Client: The target is a PAAR domain-containing protein from Burkholderiaceae.

Target sequence: MRRNIILKDDKTTSGGFVVEGDSSMRNDGRPVSYQGARVYCPTCKESGFIVNVPPFSEMLTTTGNQVALEGDLCVCACKPAPKLIASRNDMFMTLDADELARMGYAPNGERLPPAVKSNFIAFKVGDTGSLLGLPCIAHFDDGSTVRGYFDQQNTVRFDSPPGKACKRLSLTLDEGGRSGTFSSAFVSTFAA

Starting minibinder: MRKLTFEIYPDDGGGFSIRAHDDNSSDSMSPSELDALRRFFARRIEVEVRDDDERLRTYRYRR

A model of the two together, with the target as the first chain:
């Protein structure tokens, strides 16, 4: 599976465009865009922000911004949220079938149910704003860690082999451009 | 930018505990605000686990 990287000025399905890019990483002179970057939505007549939609892997610009991908969302007042459209196909994130399977996804990017008799821990947060794309880290008793990302159902799942227990889950909420999901959840949860 | 970390500790007895940390040096949340956020997330968390006993268990936070 390939997901093309979004650039500043790329369009959305609602006719909007990506306002912000990160100049530390460019495709043919155009800055790449990133999670939390502003997007203008003409339907809502306001700026929204980019939220990464799983499956994806960590890919940071030099300044620490997670790159935005084709099919990521513009979180604004629109329902459903507009999707980002890549203008180019020459810079992309590659997710092969094995990598997708380890994340719990089919080769086409569809979410898979847990394998029969697999050990897992799933973490769901209800009655709050969207946590889509927010990283969650599982810490196992052998000292290993696994990074996962909340899906559109505010759920993250970690599969494990027998004998390997998850002793702790951690998630970090980050206000600002990188954490559009955090800002949205925070506002809808505490400002209401 | 504010960074708030929540740590969730599943336990063998079928529950979990949760801790909240404000890791920012220049924008720290007050203790009462941090506790309110911790309790807010704790009440909305559901943990589903299957481990070596092959039993599926679902936990909600209890104070």
């Amino acid at each position: 599976m390939r997901r093309n990287i979004i650039l500043k000025d790329d369009k959305t399905t609602s006719g909007g465009f990506v306002v912000e890019g990160d100049s530390s990483m460019r495709n043919d002179g155009r800055p790449v865009s990133y999670q939390g970057a502003r997007v203008y939505c003409p339907t809502c007549k306001e700026s929204g922000f980019i939220v990464n939609v799983p499956p994806f892997s960590e890919m940071l610009t030099t300044t620490g911004n997670q790159v935005a991908l084709e099919g990521d969302l513009c979180v604004c007042a629109c329902k459903p949220a507009p999707k980002l459209i890549a203008s180019r196909n020459d810079m992309f994130m590659t997710l092969d079938a094995d990598e997708l399977a380890r994340m719990g996804y089919a080769p086409n990017g569809e979410r898979l149910p847990p394998a029969v008799k697999s050990n897992f821990i799933a973490f769901k947060v209800g009655d709050t704003g969207s946590l889509l794309g927010l990283p969650c880290i599982a810490h196992f008793d052998d000292g290993s860690t696994v990074r996962g990302y909340f899906d559109q159902q505010n759920t993250v799942r970690f599969d494990s082999p027998p004998g390997k227990a998850c002793k702790r889950l951690s998630l970090t909420l980050d206000e600002g451009g990188r954490s559009g999901t955090f800002s949205s959840a925070f506002v809808s949860t505490f400002a209401a | 930018m504010r960074k708030l970390t929540f740590e969730i500790y599943p336990d063998d007895g079928g529950g979990f505990s949760i801790r909240a940390h404000d890791d920012n040096s220049s924008d720290s949340m007050s203790p009462s605000e941090l506790d309110a956020l911790r309790r807010f997330f704790a009440r909305r968390i559901e943990v589903e686990v299957r481990d070596d006993d092959e039993r599926l268990r679902t936990y909600r936070y209890r104070r």

Consultant: All structures and binding effects here are computed estimates, untested by experiment.

Client: Will the target be bound less tightly after M1L/F40D/D51Y in the binder?

Consultant: No, about equally tightly, by prediction, so the starting design remains the incumbent. Binder L1 rests against target E175 and G176, as M1 does; every residue numbered above 100 is the target's. In the binder's helix, D40 keeps the phenylalanine's contact with F190 but loses T189, while Y51 only grazes the target. An aromatic ring at position 40 seems dispensable in this setting.

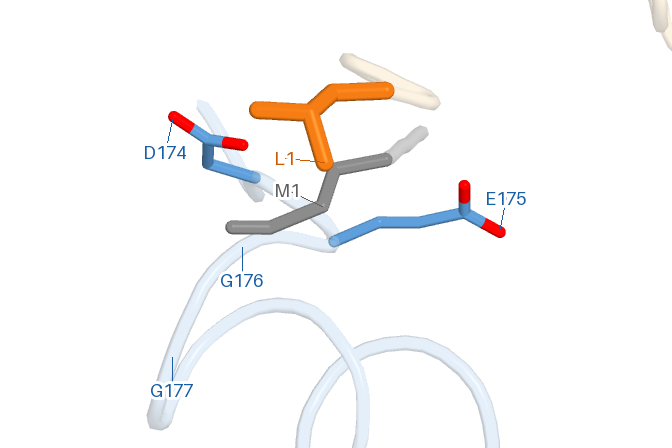
M1L beside target D174, E175, G176 and G177, with the old side chain gray, the new one orange and target residues blue. Dashes in these pictures mark polar contacts in a single prediction; a bond that most other predictions lack is treated as absent in the text.

Client: Does F6K/F40V/R44G tend to improve or spoil binding?

Consultant: It spoils predicted binding badly, leaving no reliable model of the complex. In the incumbent, F6 lies against L171 and L173, F40 against T189 and F190, and R44 hydrogen-bonds to G126 and D127. A charged lysine among leucines is a plausible cause, but a flexible glycine at 44 could also loosen the helix.

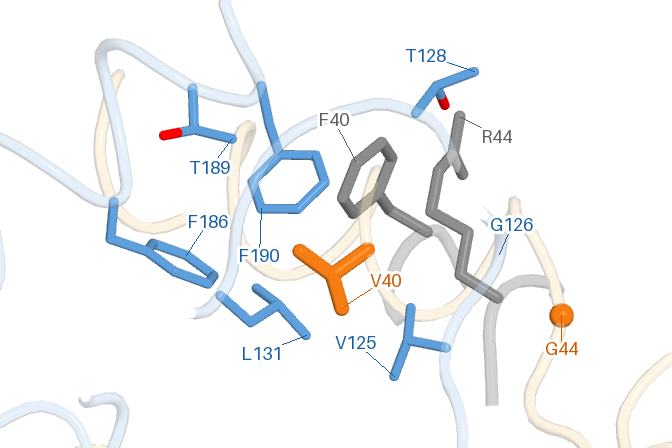
F40V and R44G with target V125, G126, T189 and F190.

Client: Say whether E48F/R50Y/D52S raises binding.

Consultant: It doesn't; modeled binding is flat, and the incumbent stays. Positions 48 and 50, on the binder's third strand, keep their backbone hydrogen bonds to A122 and F120. F48 leans toward A122 and K124 instead of F120, Y50 lacks the arginine's bonds to A115 and S118, and S52 gives up P162 and G163. The strand pairing may matter more than these side chains.

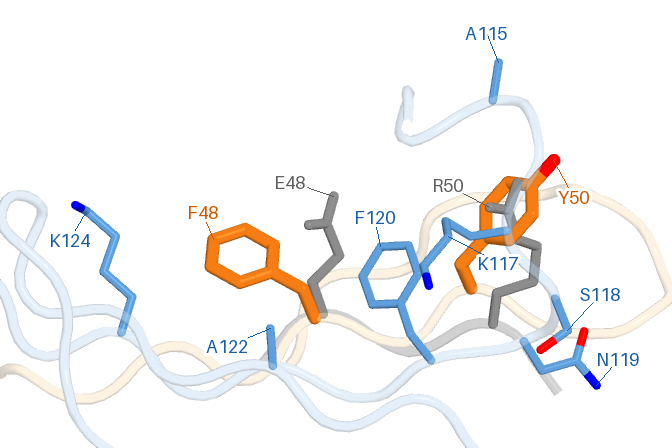
R50Y and E48F near target S118, F120, A122 and K124.

Client: Any binding penalty from V47A/V49F?

Consultant: Yes, a predicted penalty. Both valines sit against target I121. The small A47 loses that contact, while the bulky F49 reaches no new partner. Lost hydrophobic packing at 47 or crowding at 49 could be responsible.

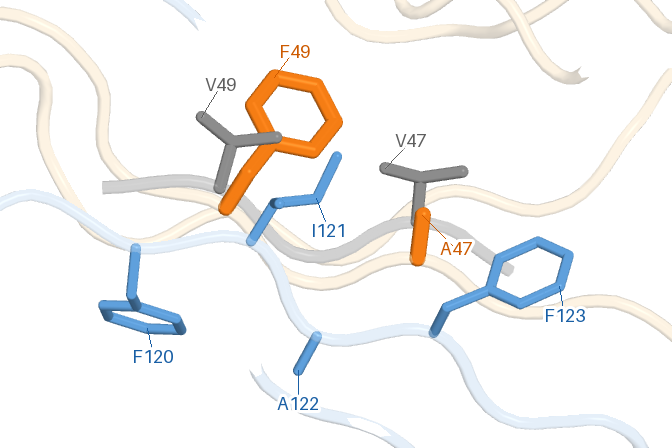
V49F and V47A beside target F120 through F123.

Client: Will the target be held less tightly after F40W/E46T?

Consultant: No, more tightly in the prediction, and this becomes the incumbent. The contacts don't explain the gain. W40 merely brushes T128, whereas F40 meets T189 and F190, and binder L37 also loses F190. T46 keeps the backbone bond to K124. Threonine generally suits strands, which may help, but neither mutation is tested alone.

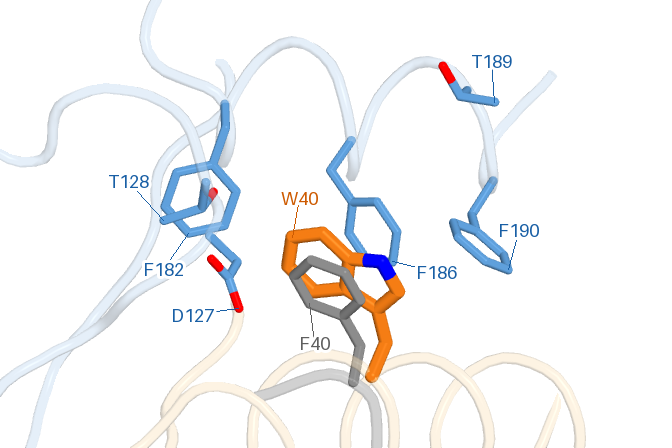
F40W with target T128, F186, T189 and F190.

Client: Could you tell me whether I8Q/T46Y improves or spoils binding?

Consultant: It is predicted to spoil it severely. Y46 retains the bond to K124, but polar Q8 loses the isoleucine's hydrophobic contacts with F123 and L169. The binder's first strand also slides, pairing position 8 with K167 instead of L169, and L4 with L171 instead of L173. I suspect the loss of a nonpolar anchor at 8.

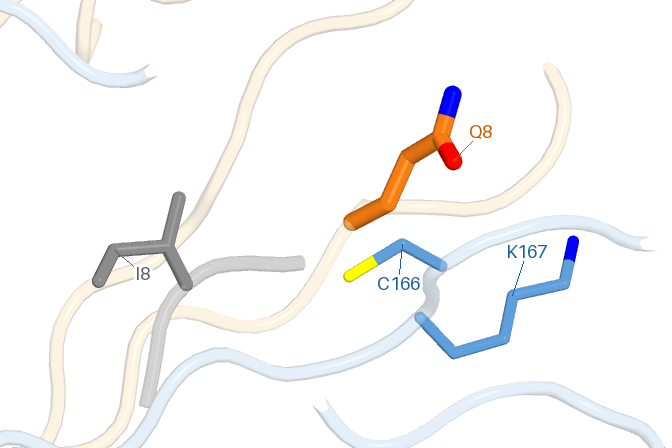
I8Q near target C166 and K167, with the old binder laid onto the new pose.

Client: Say whether L4V/E7D/V49A strengthens binding.

Consultant: It does in the model, and all three mutations carry forward. V4 keeps the backbone bond to L173, and A49 still reaches I121. D7 preserves the salt bridge to R168 and adds a hydrogen bond to S170, while binder V47 gains F123. Shorter side chains may let the strands settle closer, though the credit can't be divided.

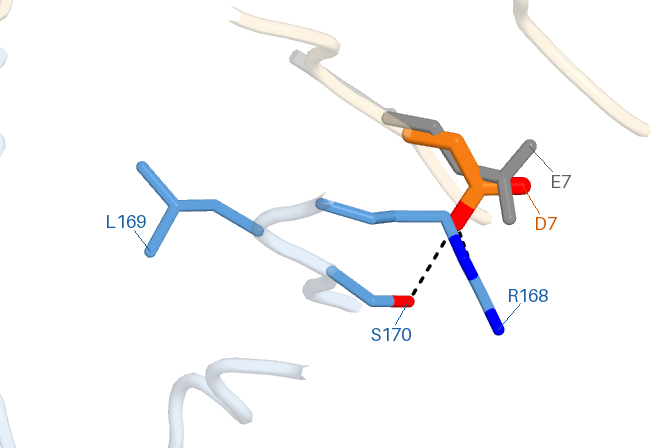
E7D beside target R168, L169 and S170.

Client: Any penalty from I8F/T46W/A49L?

Consultant: Yes, computed binding weakens, so the incumbent holds. F8 adds L171 to the isoleucine's partners, F123 and L169. W46 adds G126, and L49 touches I121 as alanine does. The contacts show no obvious loss; perhaps the extra bulk strains the fit between the paired strands.

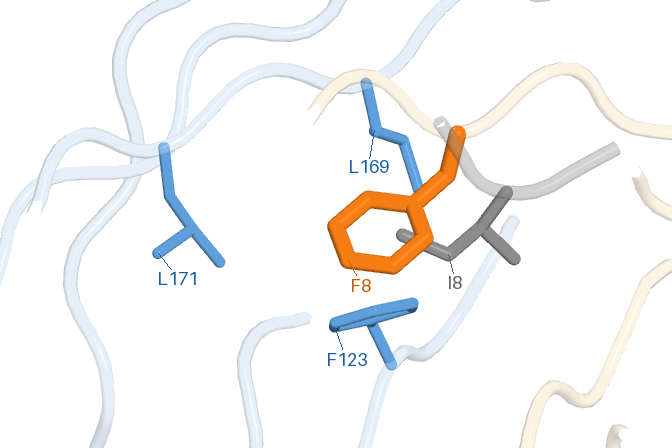
I8F among target F123, L169 and L171.

Client: Will the target be bound less tightly after M1R/R50F?

Consultant: No, the predicted grip is about the same, and neither mutation is kept. R1 retains G176 but loses D174. F50 preserves both the backbone bond and the packing with F120. It removes a positive charge near target R157 but sacrifices a hydrogen bond to S118, and these effects may cancel.

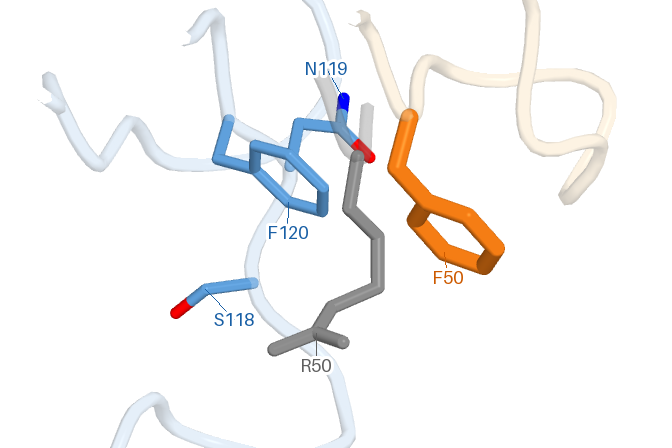
R50F beside target S118, N119 and F120.

Client: Is F6K/D7E/D51Y likely to improve binding or spoil it?

Consultant: The prediction is far worse, with no dependable placement of the binder. The incumbent's F6 contacts L173, D7 engages R168 and S170, and D51 hardly meets the target. Both E7 and Y51 appear in earlier designs that dock, whereas both trials containing K6 fail to. That points toward the lysine, without isolating it.

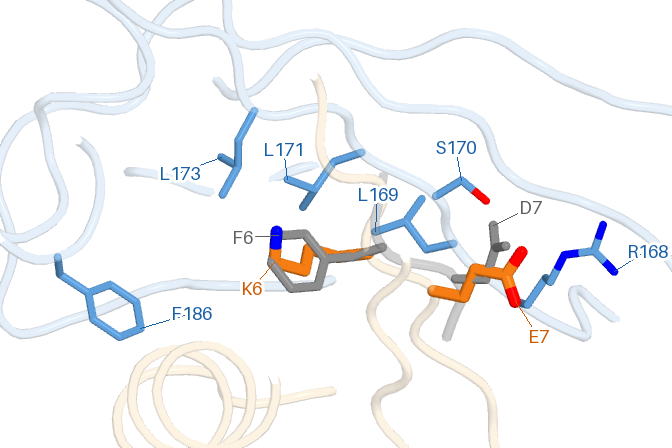
F6K and D7E with target R168, S170, L171 and L173.

Client: Tell me whether T5D/Y9D/S17T raises binding.

Consultant: It does, by prediction, giving a new incumbent. Where T5 hydrogen-bonds to T172, D5 bonds to S170 and lies against R168. D9 gives up the tyrosine's contact with R168, and position 17 has no lasting contact before or after. Extra negative charge near that arginine is a plausible benefit, although binder R19 now comes close to it too.

The first strand also sits two residues along the target, pairing F6 with L169 and I8 with K167. That resembles the slide with I8Q/T46Y, so sliding alone probably doesn't explain that loss.

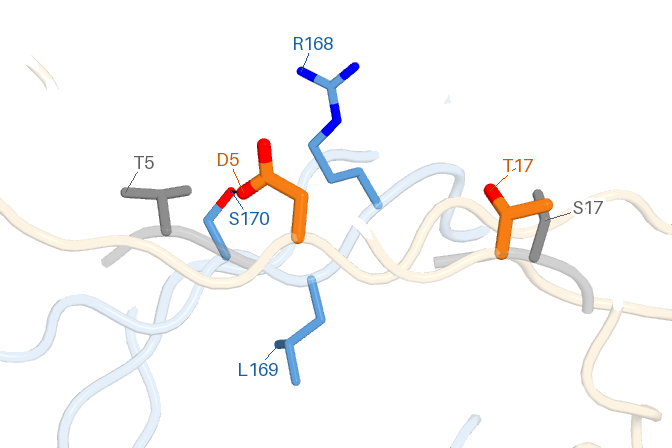
T5D and S17T with target R168, L169 and S170, the old binder laid onto the new pose.

Client: Any binding penalty from V47I/L56V?

Consultant: None predicted, and no bonus either, so the incumbent stays. I47 keeps I121 and F123 and adds L169, while V56 touches F120 as leucine does. Elsewhere, I8 loses F123 and F41 loses V125. These conservative swaps seem only to redistribute hydrophobic packing.

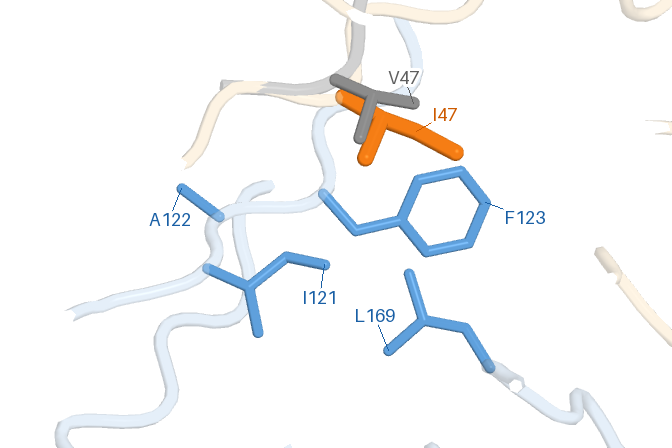
V47I among target I121, A122, F123 and L169.

Client: Will binding be looser after M1Y/D5E/F6V?

Consultant: No, it is modeled as about equally tight, and nothing carries forward. Position 1 moves from T172 to G176, and E5 loses the aspartate's contacts with R168 and S170. V6 pairs its backbone with L171 instead of L169 and still nestles against L171. Position 6 apparently tolerates a smaller side chain that stays nonpolar.

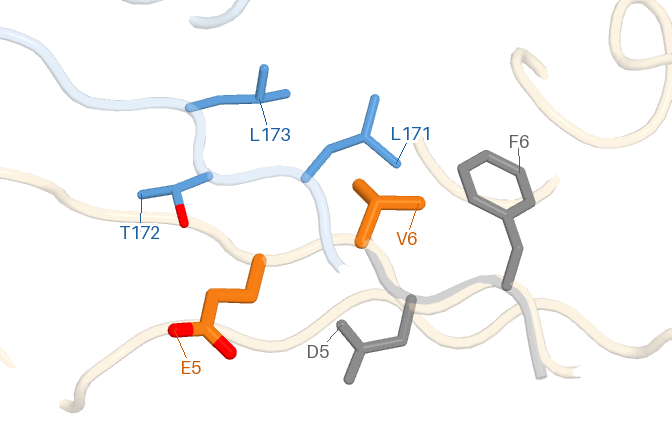
F6V and D5E near target L171, T172 and L173, the old binder laid onto the new pose.

Client: Does M1S/I8F/V47I tend to help or harm binding?

Consultant: It harms predicted binding. S1 loses T172, I47 keeps the valine's partners, and F8 adds R168 to the contacts with I121, F123, C166 and K167. Earlier trials changing positions 1 or introducing I47 come out level, while both containing F8 come out worse. The ring may fit this site less well than a branched isoleucine.

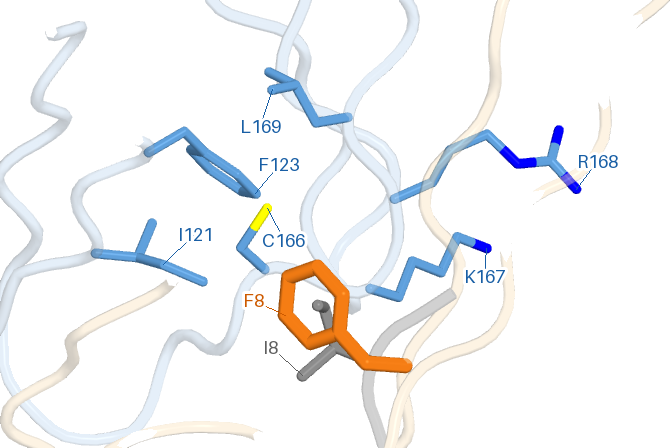
I8F among target I121, F123, C166, K167 and R168.

Client: Say whether R2W/V4L/E48Y raises binding.

Consultant: It doesn't; it lowers it sharply in the prediction. W2 trades the arginine's salt bridge with E175 for contacts including L173, T181 and F182. L4 gains L173, F182 and F190, and Y48 rests on F120 and A122. Meanwhile, I8 loses F123, and F41 loses V125 and L171. The new hydrophobic contacts may come at the expense of a useful charge pair and better packing elsewhere.

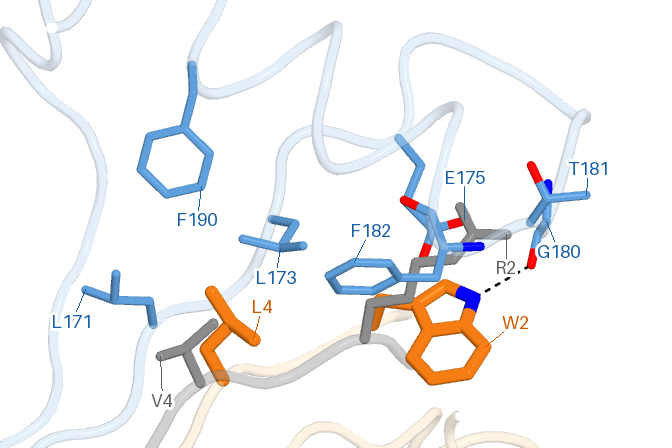
R2W and V4L with target L173, E175, F182 and F190.

Client: Any cost to binding from L37W/F41V/I45E?

Consultant: Yes, a large predicted cost, and no credible bound arrangement emerges. The incumbent's helix sets L37 against L173, F186 and F190, and F41 against V125 and L171, while I45 lightly skirts F123 through V125. Enlarging one side chain, shrinking another and adding a charge could disrupt this hydrophobic patch or the binder's own fold.

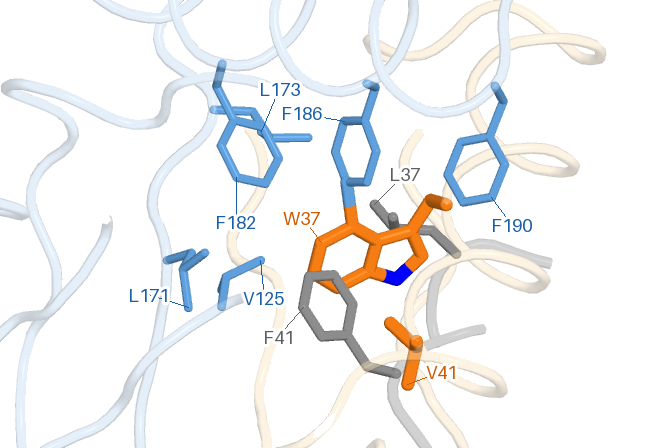
L37W and F41V with target V125, L171, L173, F186 and F190.

Client: Will the target be bound less tightly after D27K/W40L/D51Y?

Consultant: Yes, far less tightly by prediction, with the binder's position unresolved. In the incumbent, W40 now lies against V125, T128 and F190, whereas D27 has no stable contact and D51 only grazes N119. Losing the broad tryptophan ring may matter here. However, the starting design tolerates D40, and the charge reversal at 27 could act indirectly.

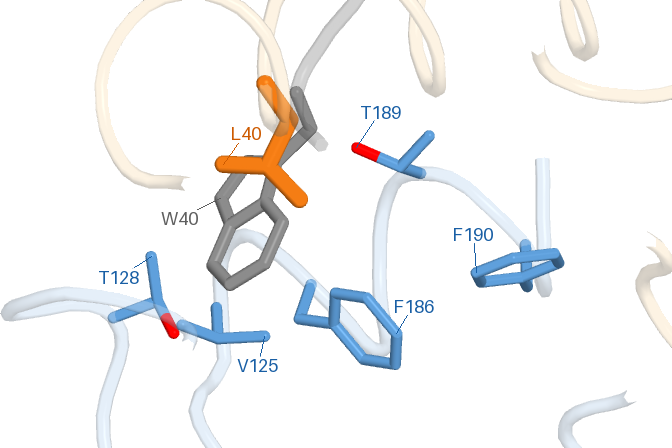
W40L near target V125, T128 and F190.

Client: Please tell me whether R2I/D7Y/L37M improves or spoils binding.

Consultant: It is expected to spoil it. I2 loses the salt bridge to E175, and Y7 touches R168 without the aspartate's charge pairing. M37 meets F182 instead of L173, F186 and F190. Binder D5 forms a new salt bridge to R168, but that apparently doesn't compensate.

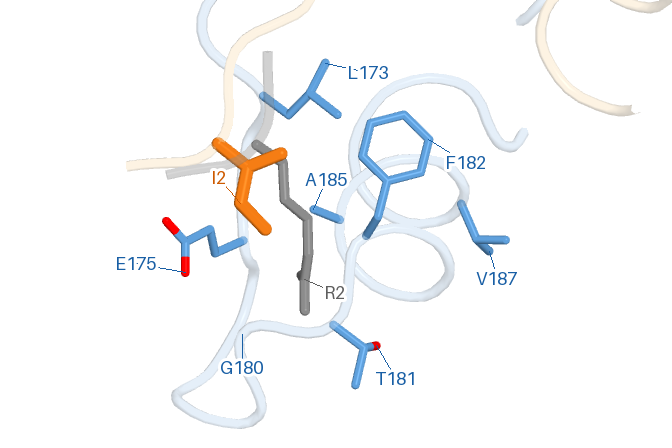
R2I beside target L173, E175, G180 and F182.

Client: Which design is best overall?

Consultant: The one combining F40W/E46T, L4V/E7D/V49A and T5D/Y9D/S17T. Its predicted binding is far better than the starting design's, and its interface is modeled with confidence.

Final sequence: MRKVDFDIDPDDGGGFTIRAHDDNSSDSMSPSELDALRRWFARRITVEARDDDERLRTYRYRR

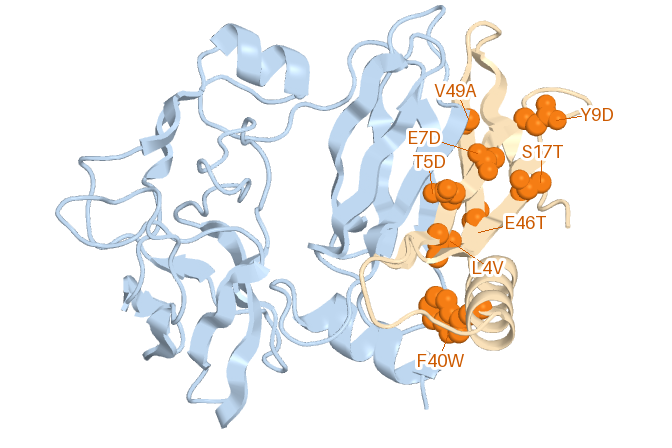
The final complex, with the target pale blue, the binder pale orange and side chains that differ from the start as orange spheres.

Client: What does this target want from a binder?

Consultant: The predictions favor two runs of backbone pairing: binder positions 2, 4, 6 and 8 along target L173 to K167, and 44, 46, 48 and 50 along G126 to F120. They favor nonpolar side chains at 6, 8, 47 and 49, facing I121, F123, L169 and L171, with compact residues at 4, 46 and 49. On the helix, L37, W40 and F41 cover the hydrophobic surface around V125 and F190. The preferred charges are complementary, with R2 beside E175, and D5 and D7 beside R168. Positions 1 and 50 look permissive.

The predictions argue against lysine at 6, glutamine or phenylalanine at 8, large residues at 49, trading salt bridges for hydrophobic contacts, and reshaping the final helix face. Because the mutations come in groups, each preference is an inference, but added bulk and extra contacts repeatedly fail to improve predicted binding.